Researcher: The target is an alkylphosphonate utilization protein from Flavobacteriaceae, possibly a single domain of it: EDDENKVIHRDVNGVILSTGDSVVLIKDLKVKGSSMVAKQGTSVRNIRLDHENAEYIEGRVDGQTIVIITQYVKKI

The starting binder is a nanobody, numbered sequentially along its chain: QVQLQESGGGLVQPGGSLRLSCAASGDISSFFAMGWYRQSPGKQRELVATIFRRGVTVHVYSVKGRFTISRENAKNAWYLQMNSLKPEDTGVYYCHAEDYQGAESWGQGTQVTVSS

Predicted starting complex, target first:
Amino acid sequence: EDDENKVIHRDVNGVILSTGDSVVLIKDLKVKGSSMVAKQGTSVRNIRLDHENAEYIEGRVDGQTIVIITQYVKKI
Amino acid sequence: QVQLQESGGGLVQPGGSLRLSCAASGDISSFFAMGWYRQSPGKQRELVATIFRRGVTVHVYSVKGRFTISRENAKNAWYLQMNSLKPEDTGVYYCHAEDYQGAESWGQGTQVTVSS
Repeated sequence: EDDENKVIHRDVNGVILSTGDSVVLIKDLKVKGSSMVAKQGTSVRNIRLDHENAEYIEGRVDGQTIVIITQYVKKI
Repeated sequence: QVQLQESGGGLVQPGGSLRLSCAASGDISSFFAMGWYRQSPGKQRELVATIFRRGVTVHVYSVKGRFTISRENAKNAWYLQMNSLKPEDTGVYYCHAEDYQGAESWGQGTQVTVSS
């Protein structure tokens, strides 16, 4: 079953996010399954959208793909 | 290789203000990010503020509302306006830049001391 509805991702300021965008973290994020903490101010380049969930994007930090809540980023 | 040089540090009383400047040896319009870090005695270097090429800024919680990062592309420089300074702001402040390839440049640091 295909879902034809477009899921729209927005940063903390309501700015629309697209795959390939870069974002900056506005708070520290603990990375699930790792001892790593992604610090406030870390940029995350070439994000991917979670096309099923408007709340989530993915990006690489220190060689790991992490899931990020869109309200914790600003598009840069 | 781009070289960065800080200026504007010094000794100031609590509640005072300073303006730090970072001069780059090359064109800053191509940088991905330009920022300020600081290192207090006995602590790790920490982010203070960053401005990205398209003008988005981040200020860490401890300085939000007191410090303001800005830039002047025509002068190849960016700045940190520091108001309402507290003794906890004492440290060595470094300007920092990152290009689109991830290469980083650091200044040599400028001392800021907030003391009565």

Where do they meet?

Modeller: The site spans the target's strand residues Ser22, Val24, Leu25, Gly41, Ser43, Arg45, Lys74 and Lys75, and loop residues Ile26, Gln40 and Ile76. The nanobody approaches with all three CDR loops and some framework. Every structure and outcome here is computed rather than measured.

Researcher: Each mutation goes into the incumbent, the best design so far. What does Val58 to Phe do in the binder's CDR2?

Modeller: It is predicted to stabilize the complex, and this design becomes the incumbent. Valine touches the target's Val24 and Gln40; the ring also reaches Ile26 and Gly41, probably burying more nonpolar surface. On the binder, Tyr61 replaces His59 in hydrogen bonding through the backbone to Gln40, Val60 settles against that same residue, and Phe52 loses touch with the target's Ser43.

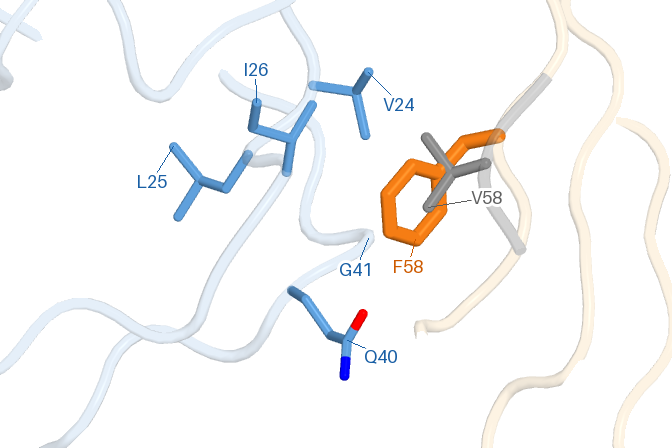
Val58 to Phe near Val24, Ile26, Gln40 and Gly41, with the old side chain gray, the new one orange and target residues blue. Here and below, any dashes link polar atoms that lie close in one sampled model; the text follows the consensus of the predictions, so the two can differ.

Researcher: And Phe58 to Met?

Modeller: That ranks lower, so Phe58 stays. Methionine keeps the target's Val24, Gln40 and Gly41 but misses Ile26, as valine does. A broad ring seems to cover this patch better.

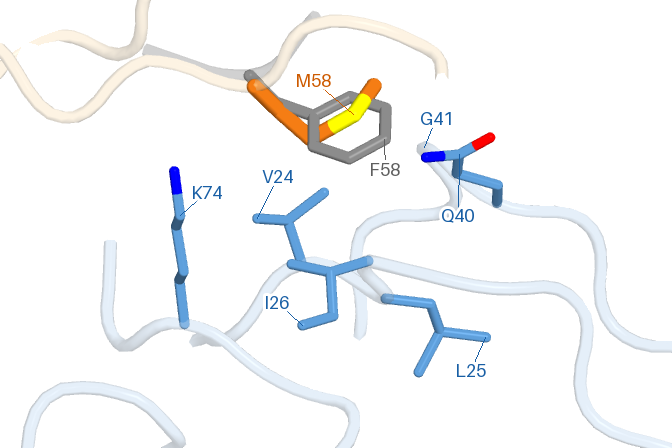
Phe58 to Met beside the target's Val24, Ile26, Gln40 and Gly41.

Researcher: What about Phe52 to Ile in CDR2, with Glu98 to Leu in CDR3?

Modeller: The pair ranks far lower, with no reliable docking arrangement. In the incumbent, Phe52 lies against the target's Val24 and Ile76, while Glu98 forms a salt bridge with Arg45. Isoleucine has less reach and leucine has no charge, so either could be responsible.

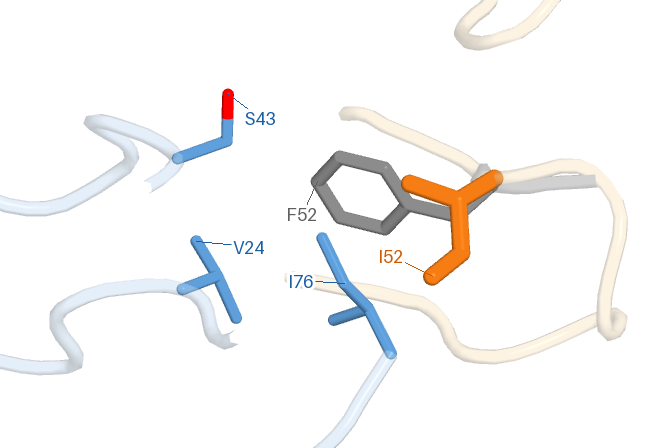
Phe52 to Ile, overlaid on the incumbent's pose, near the target's Val24, Ser43 and Ile76.

Researcher: Suppose we combine Phe32 to Trp in CDR1 with Thr57 to Arg in CDR2.

Modeller: Together they are predicted to destabilize the complex greatly. Phe32 rests on the target's Ser43, Arg45 and Ile76; tryptophan loses Ser43, and the binder's Glu98 loses its salt bridge. Arg57 keeps threonine's backbone hydrogen bond to the target's Lys74, though it brings positive charge near that lysine. The effects can't be separated here.

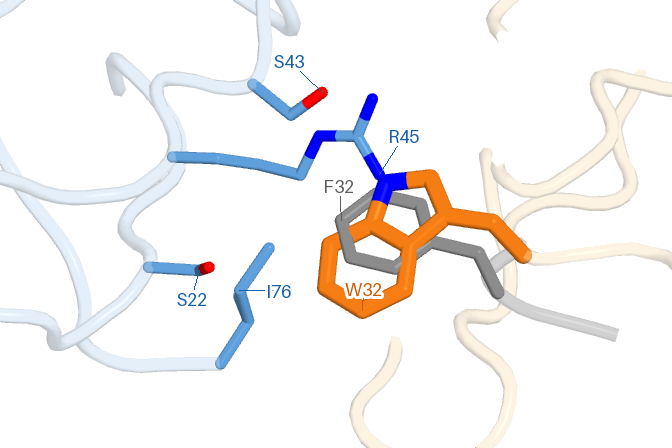
Phe32 to Trp among the target's Ser22, Ser43, Arg45 and Ile76.

Researcher: And Phe32 to Trp alone?

Modeller: It ranks lower, though less severely. Tryptophan touches the same target residues as phenylalanine, so the contacts don't explain the drop. The comparison suggests that Arg57 adds to the cost in the paired design.

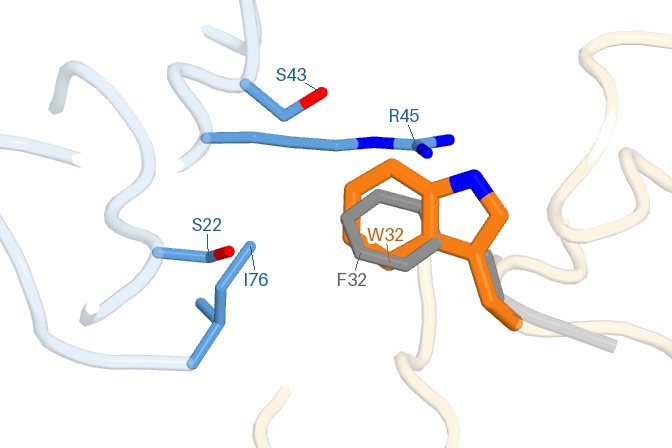
Phe32 to Trp beside the target's Ser43, Arg45 and Ile76.

Researcher: How does Phe32 to Asp fare with Phe52 to Ile?

Modeller: Far lower in rank, and the binder's position becomes uncertain. Both original rings contact the target's Ile76. Aspartate might in principle pair with Arg45, but these mutations together strip much of the nonpolar cover from that isoleucine, a plausible cost.

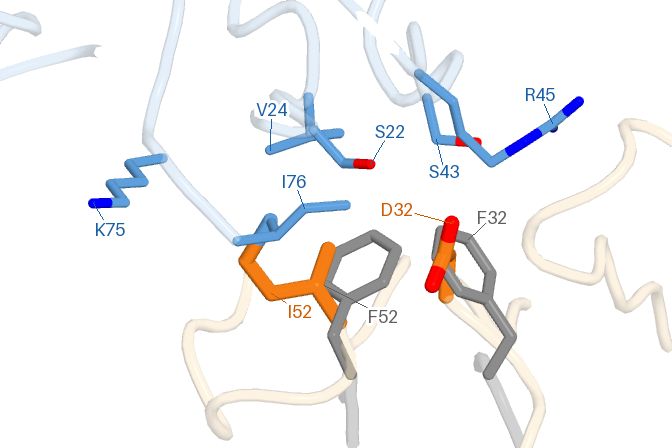
Phe32 to Asp and Phe52 to Ile near the target's Val24, Ser43, Arg45 and Ile76.

Researcher: What of Phe32 to Ile with Arg54 to Lys in CDR2?

Modeller: This design also ranks far lower and lacks a dependable pose. Arg54 hydrogen bonds to the backbone of the target's Ile76, despite sitting near the like-charged Lys75. Lysine keeps the charge but has less reach and fewer hydrogen bond donors, while isoleucine gives up the flat face at 32. Either may matter.

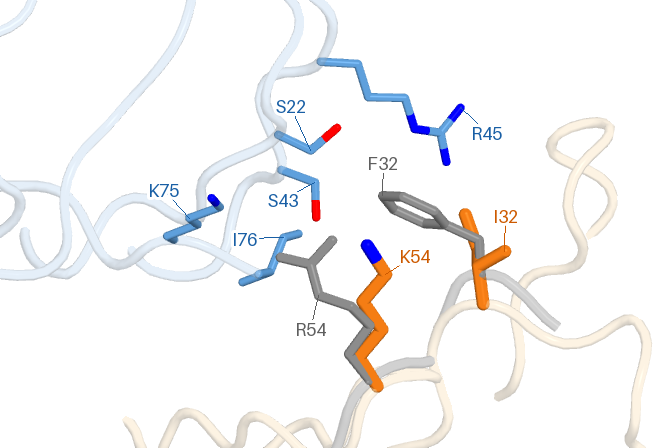
Phe32 to Ile and Arg54 to Lys near the target's Ser43, Arg45, Lys75 and Ile76.

Researcher: Take Phe32 to Met with Phe52 to Arg.

Modeller: A large destabilization is predicted, with no trustworthy placement. Flexible chains replace both rings flanking the target's Ile76, and arginine brings charge to the nonpolar spot by Val24. That looks like a poor match, though neither mutation is isolated.

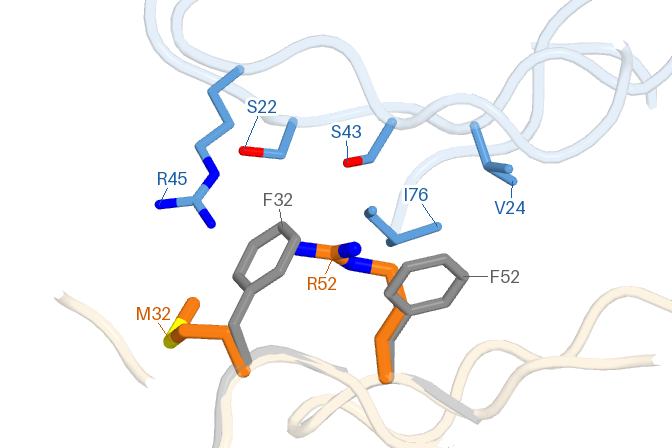
Phe52 to Arg and Phe32 to Met, overlaid on the incumbent's pose, near the target's Val24, Arg45 and Ile76.

Researcher: And Arg54 to Gln with Asp99 to Gly in CDR3?

Modeller: They rank far lower, and no convincing pose emerges. Glutamine removes the like charge beside the target's Lys75 but may be too short for the bond to Ile76. Asp99 only grazes the target's Arg45, yet glycine could loosen the loop carrying Glu98.

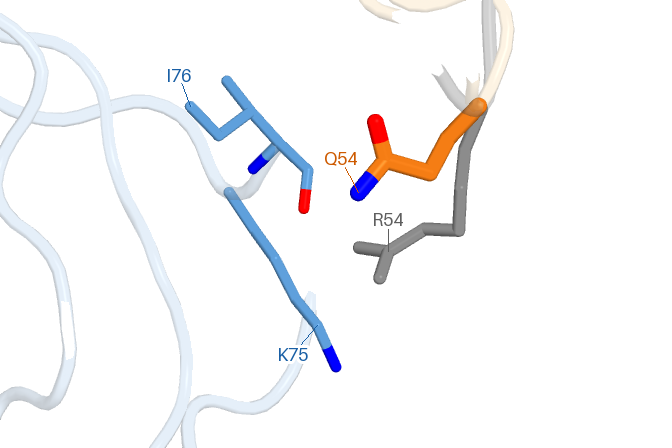
Arg54 to Gln, overlaid on the incumbent's pose, by the target's Lys75 and Ile76.

Researcher: What happens with Asp99 to Asn?

Modeller: The ranking is essentially unchanged, so Asp99 stays. Asparagine turns the glancing contact with the target's Arg45 into a backbone hydrogen bond, without evident benefit. The negative charge at 99 appears dispensable.

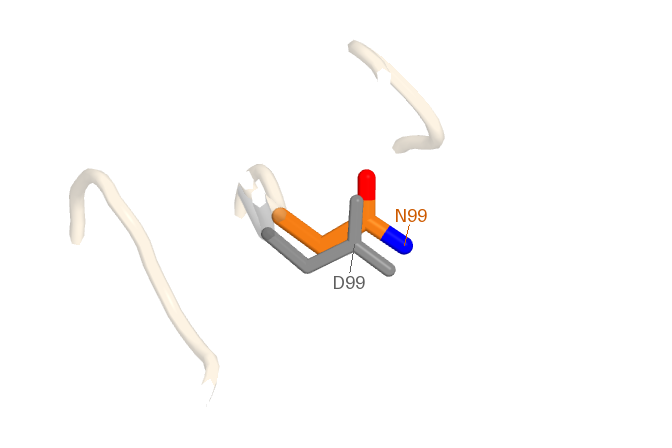
Asp99 to Asn, with no target residue close enough to be drawn.

Researcher: How about Phe32 to Trp with Arg54 to Tyr?

Modeller: That design falls far lower and can't be placed with confidence. Tryptophan alone already carries a penalty. Tyrosine may add to it by failing to reproduce arginine's bond to the target's Ile76 backbone.

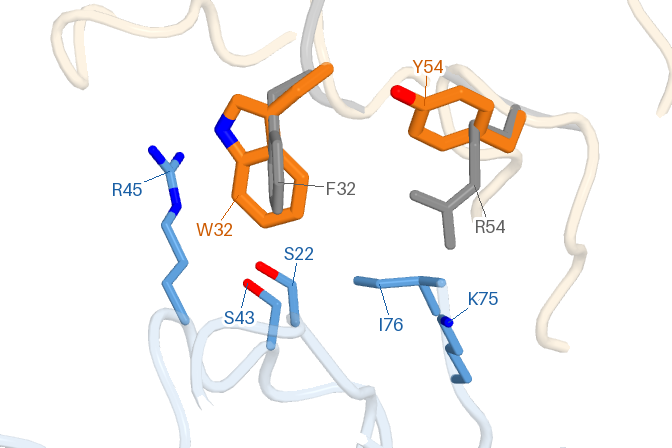
Phe32 to Trp and Arg54 to Tyr, overlaid on the incumbent's pose, near the target's Arg45, Lys75 and Ile76.

Researcher: And Gln101 to Ser with Gly102 to Glu, both in CDR3?

Modeller: These are predicted to stabilize the complex, and both join Phe58 in the new incumbent. Neither glutamine nor serine at 101 contacts the target consistently. Gly102 doesn't either, whereas Glu102 just brushes the target's Arg45. Charge attraction or a better-set loop might help, but such faint contact explains little, and neither mutation can take sole credit.

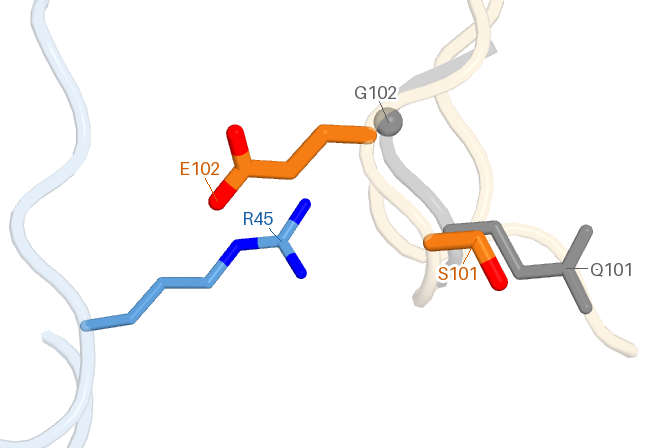
Gly102 to Glu and Gln101 to Ser, with the target's Arg45.

Researcher: What does Phe32 to Met do alongside Arg54 to Gln?

Modeller: It ranks far lower, with the docking unresolved. In this incumbent, Phe32 covers the target's Ser22 as well as Ser43, Arg45 and Ile76, and Arg54 still bonds to the Ile76 backbone. Changing both may weaken the hold on that end of the target.

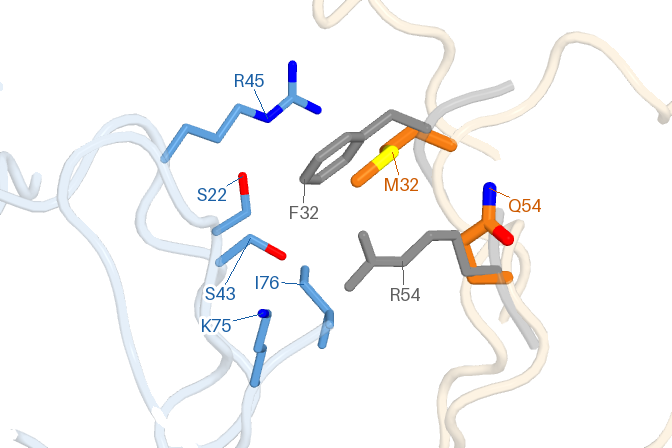
Phe32 to Met and Arg54 to Gln near the target's Ser22, Arg45, Lys75 and Ile76.

Researcher: And Glu98 to Tyr?

Modeller: This one mutation is predicted to destabilize the complex severely, leaving no credible pose. A bulky, neutral tyrosine cannot replace glutamate's salt bridge with the target's Arg45. That suggests the charge pair is an anchor, and fits the design containing Leu98.

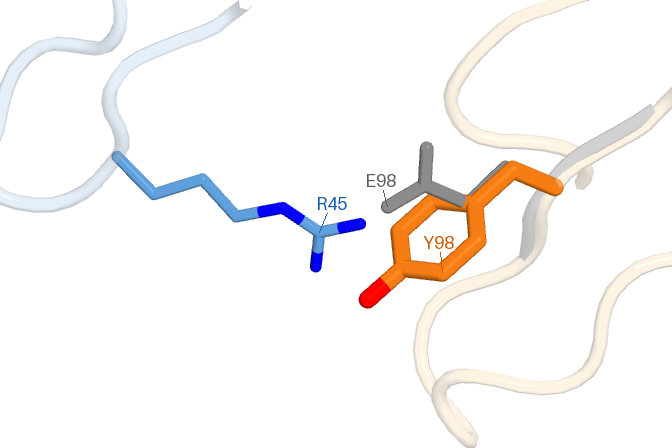
Glu98 to Tyr, overlaid on the incumbent's pose, beside the target's Arg45.

Researcher: What about Tyr100 to Phe, further along CDR3?

Modeller: It ranks about level, and Tyr100 remains. Both residues make a backbone hydrogen bond with the target's Arg45, so the tyrosine hydroxyl seems to contribute little.

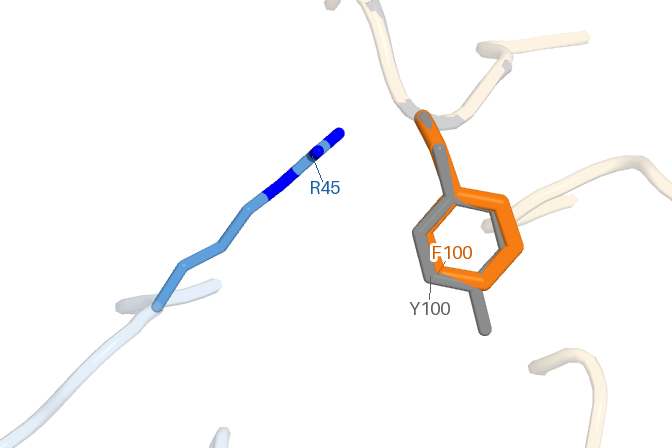
Tyr100 to Phe near the target's Arg45.

Researcher: And Ala33 to Ser in CDR1?

Modeller: Predicted stability stays much the same, so Ala33 is kept. Neither residue has a lasting contact with the target, and the added hydroxyl finds no partner there.

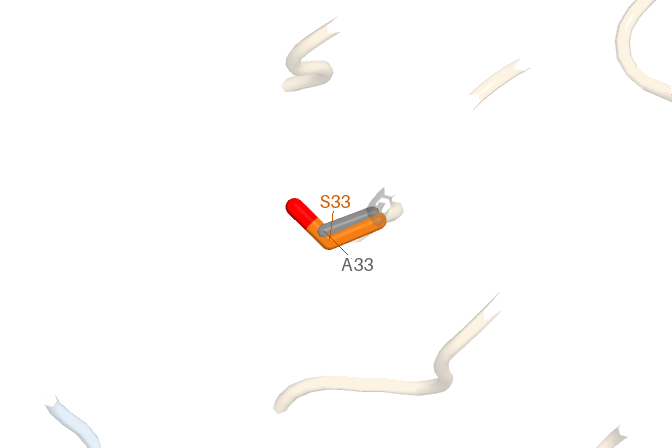
Ala33 to Ser, with no target residue near enough to be drawn.

Researcher: How do Arg54 to Tyr and Glu98 to Pro fare?

Modeller: They rank far lower, without a reliable pose. The design gives up the arginine that bonds to the target's Ile76 and the glutamate that pairs with Arg45, and proline may also distort CDR3. Losing Glu98 could be enough, so the share due to Tyr54 is unclear.

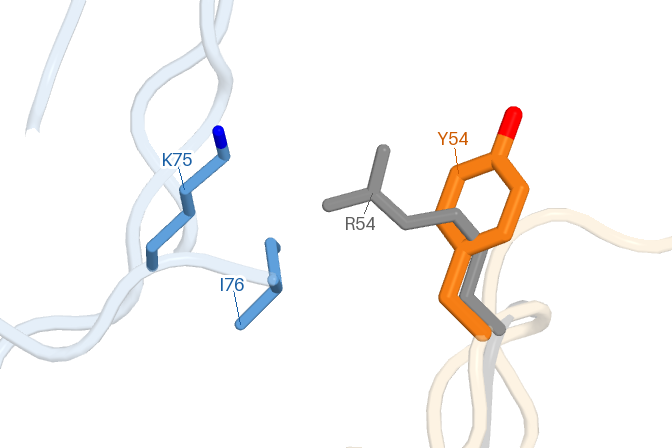
Arg54 to Tyr, overlaid on the incumbent's pose, by the target's Lys75 and Ile76.

Researcher: Which design comes out best overall?

Modeller: The one carrying Val58 to Phe, Gln101 to Ser and Gly102 to Glu. It ranks far higher than the start, with a moderately confident predicted interface. Its sequence is: QVQLQESGGGLVQPGGSLRLSCAASGDISSFFAMGWYRQSPGKQRELVATIFRRGVTFHVYSVKGRFTISRENAKNAWYLQMNSLKPEDTGVYYCHAEDYSEAESWGQGTQVTVSS

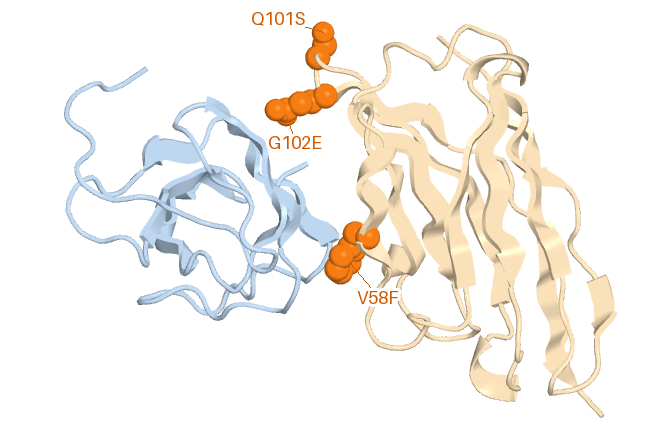
The final complex, with the target pale blue, the binder pale orange and side chains that differ from the start as orange spheres.

Researcher: So what does this target want from a binder?

Modeller: The predictions favor phenylalanine at binder position 58, spanning the target's Val24, Ile26, Gln40 and Gly41, and glutamate at 98, paired with Arg45. They favor Phe32 over the larger tryptophan against Arg45 and Ile76. Phe52 on Val24 and Ile76, and Arg54 at the Ile76 backbone, also look worth keeping, though both are only ever changed alongside another residue.

Backbone hydrogen bonds from binder positions 57, 61, 99 and 100 support these contacts. Conservative mutations at 33, 99 and 100 make little difference, while Ser101 and Glu102 are favored as a pair. The predictions argue against giving up the acid at 98, trading the interface phenylalanines for smaller, flexible or charged side chains, and, more tentatively, placing arginine at 57 near the target's Lys74.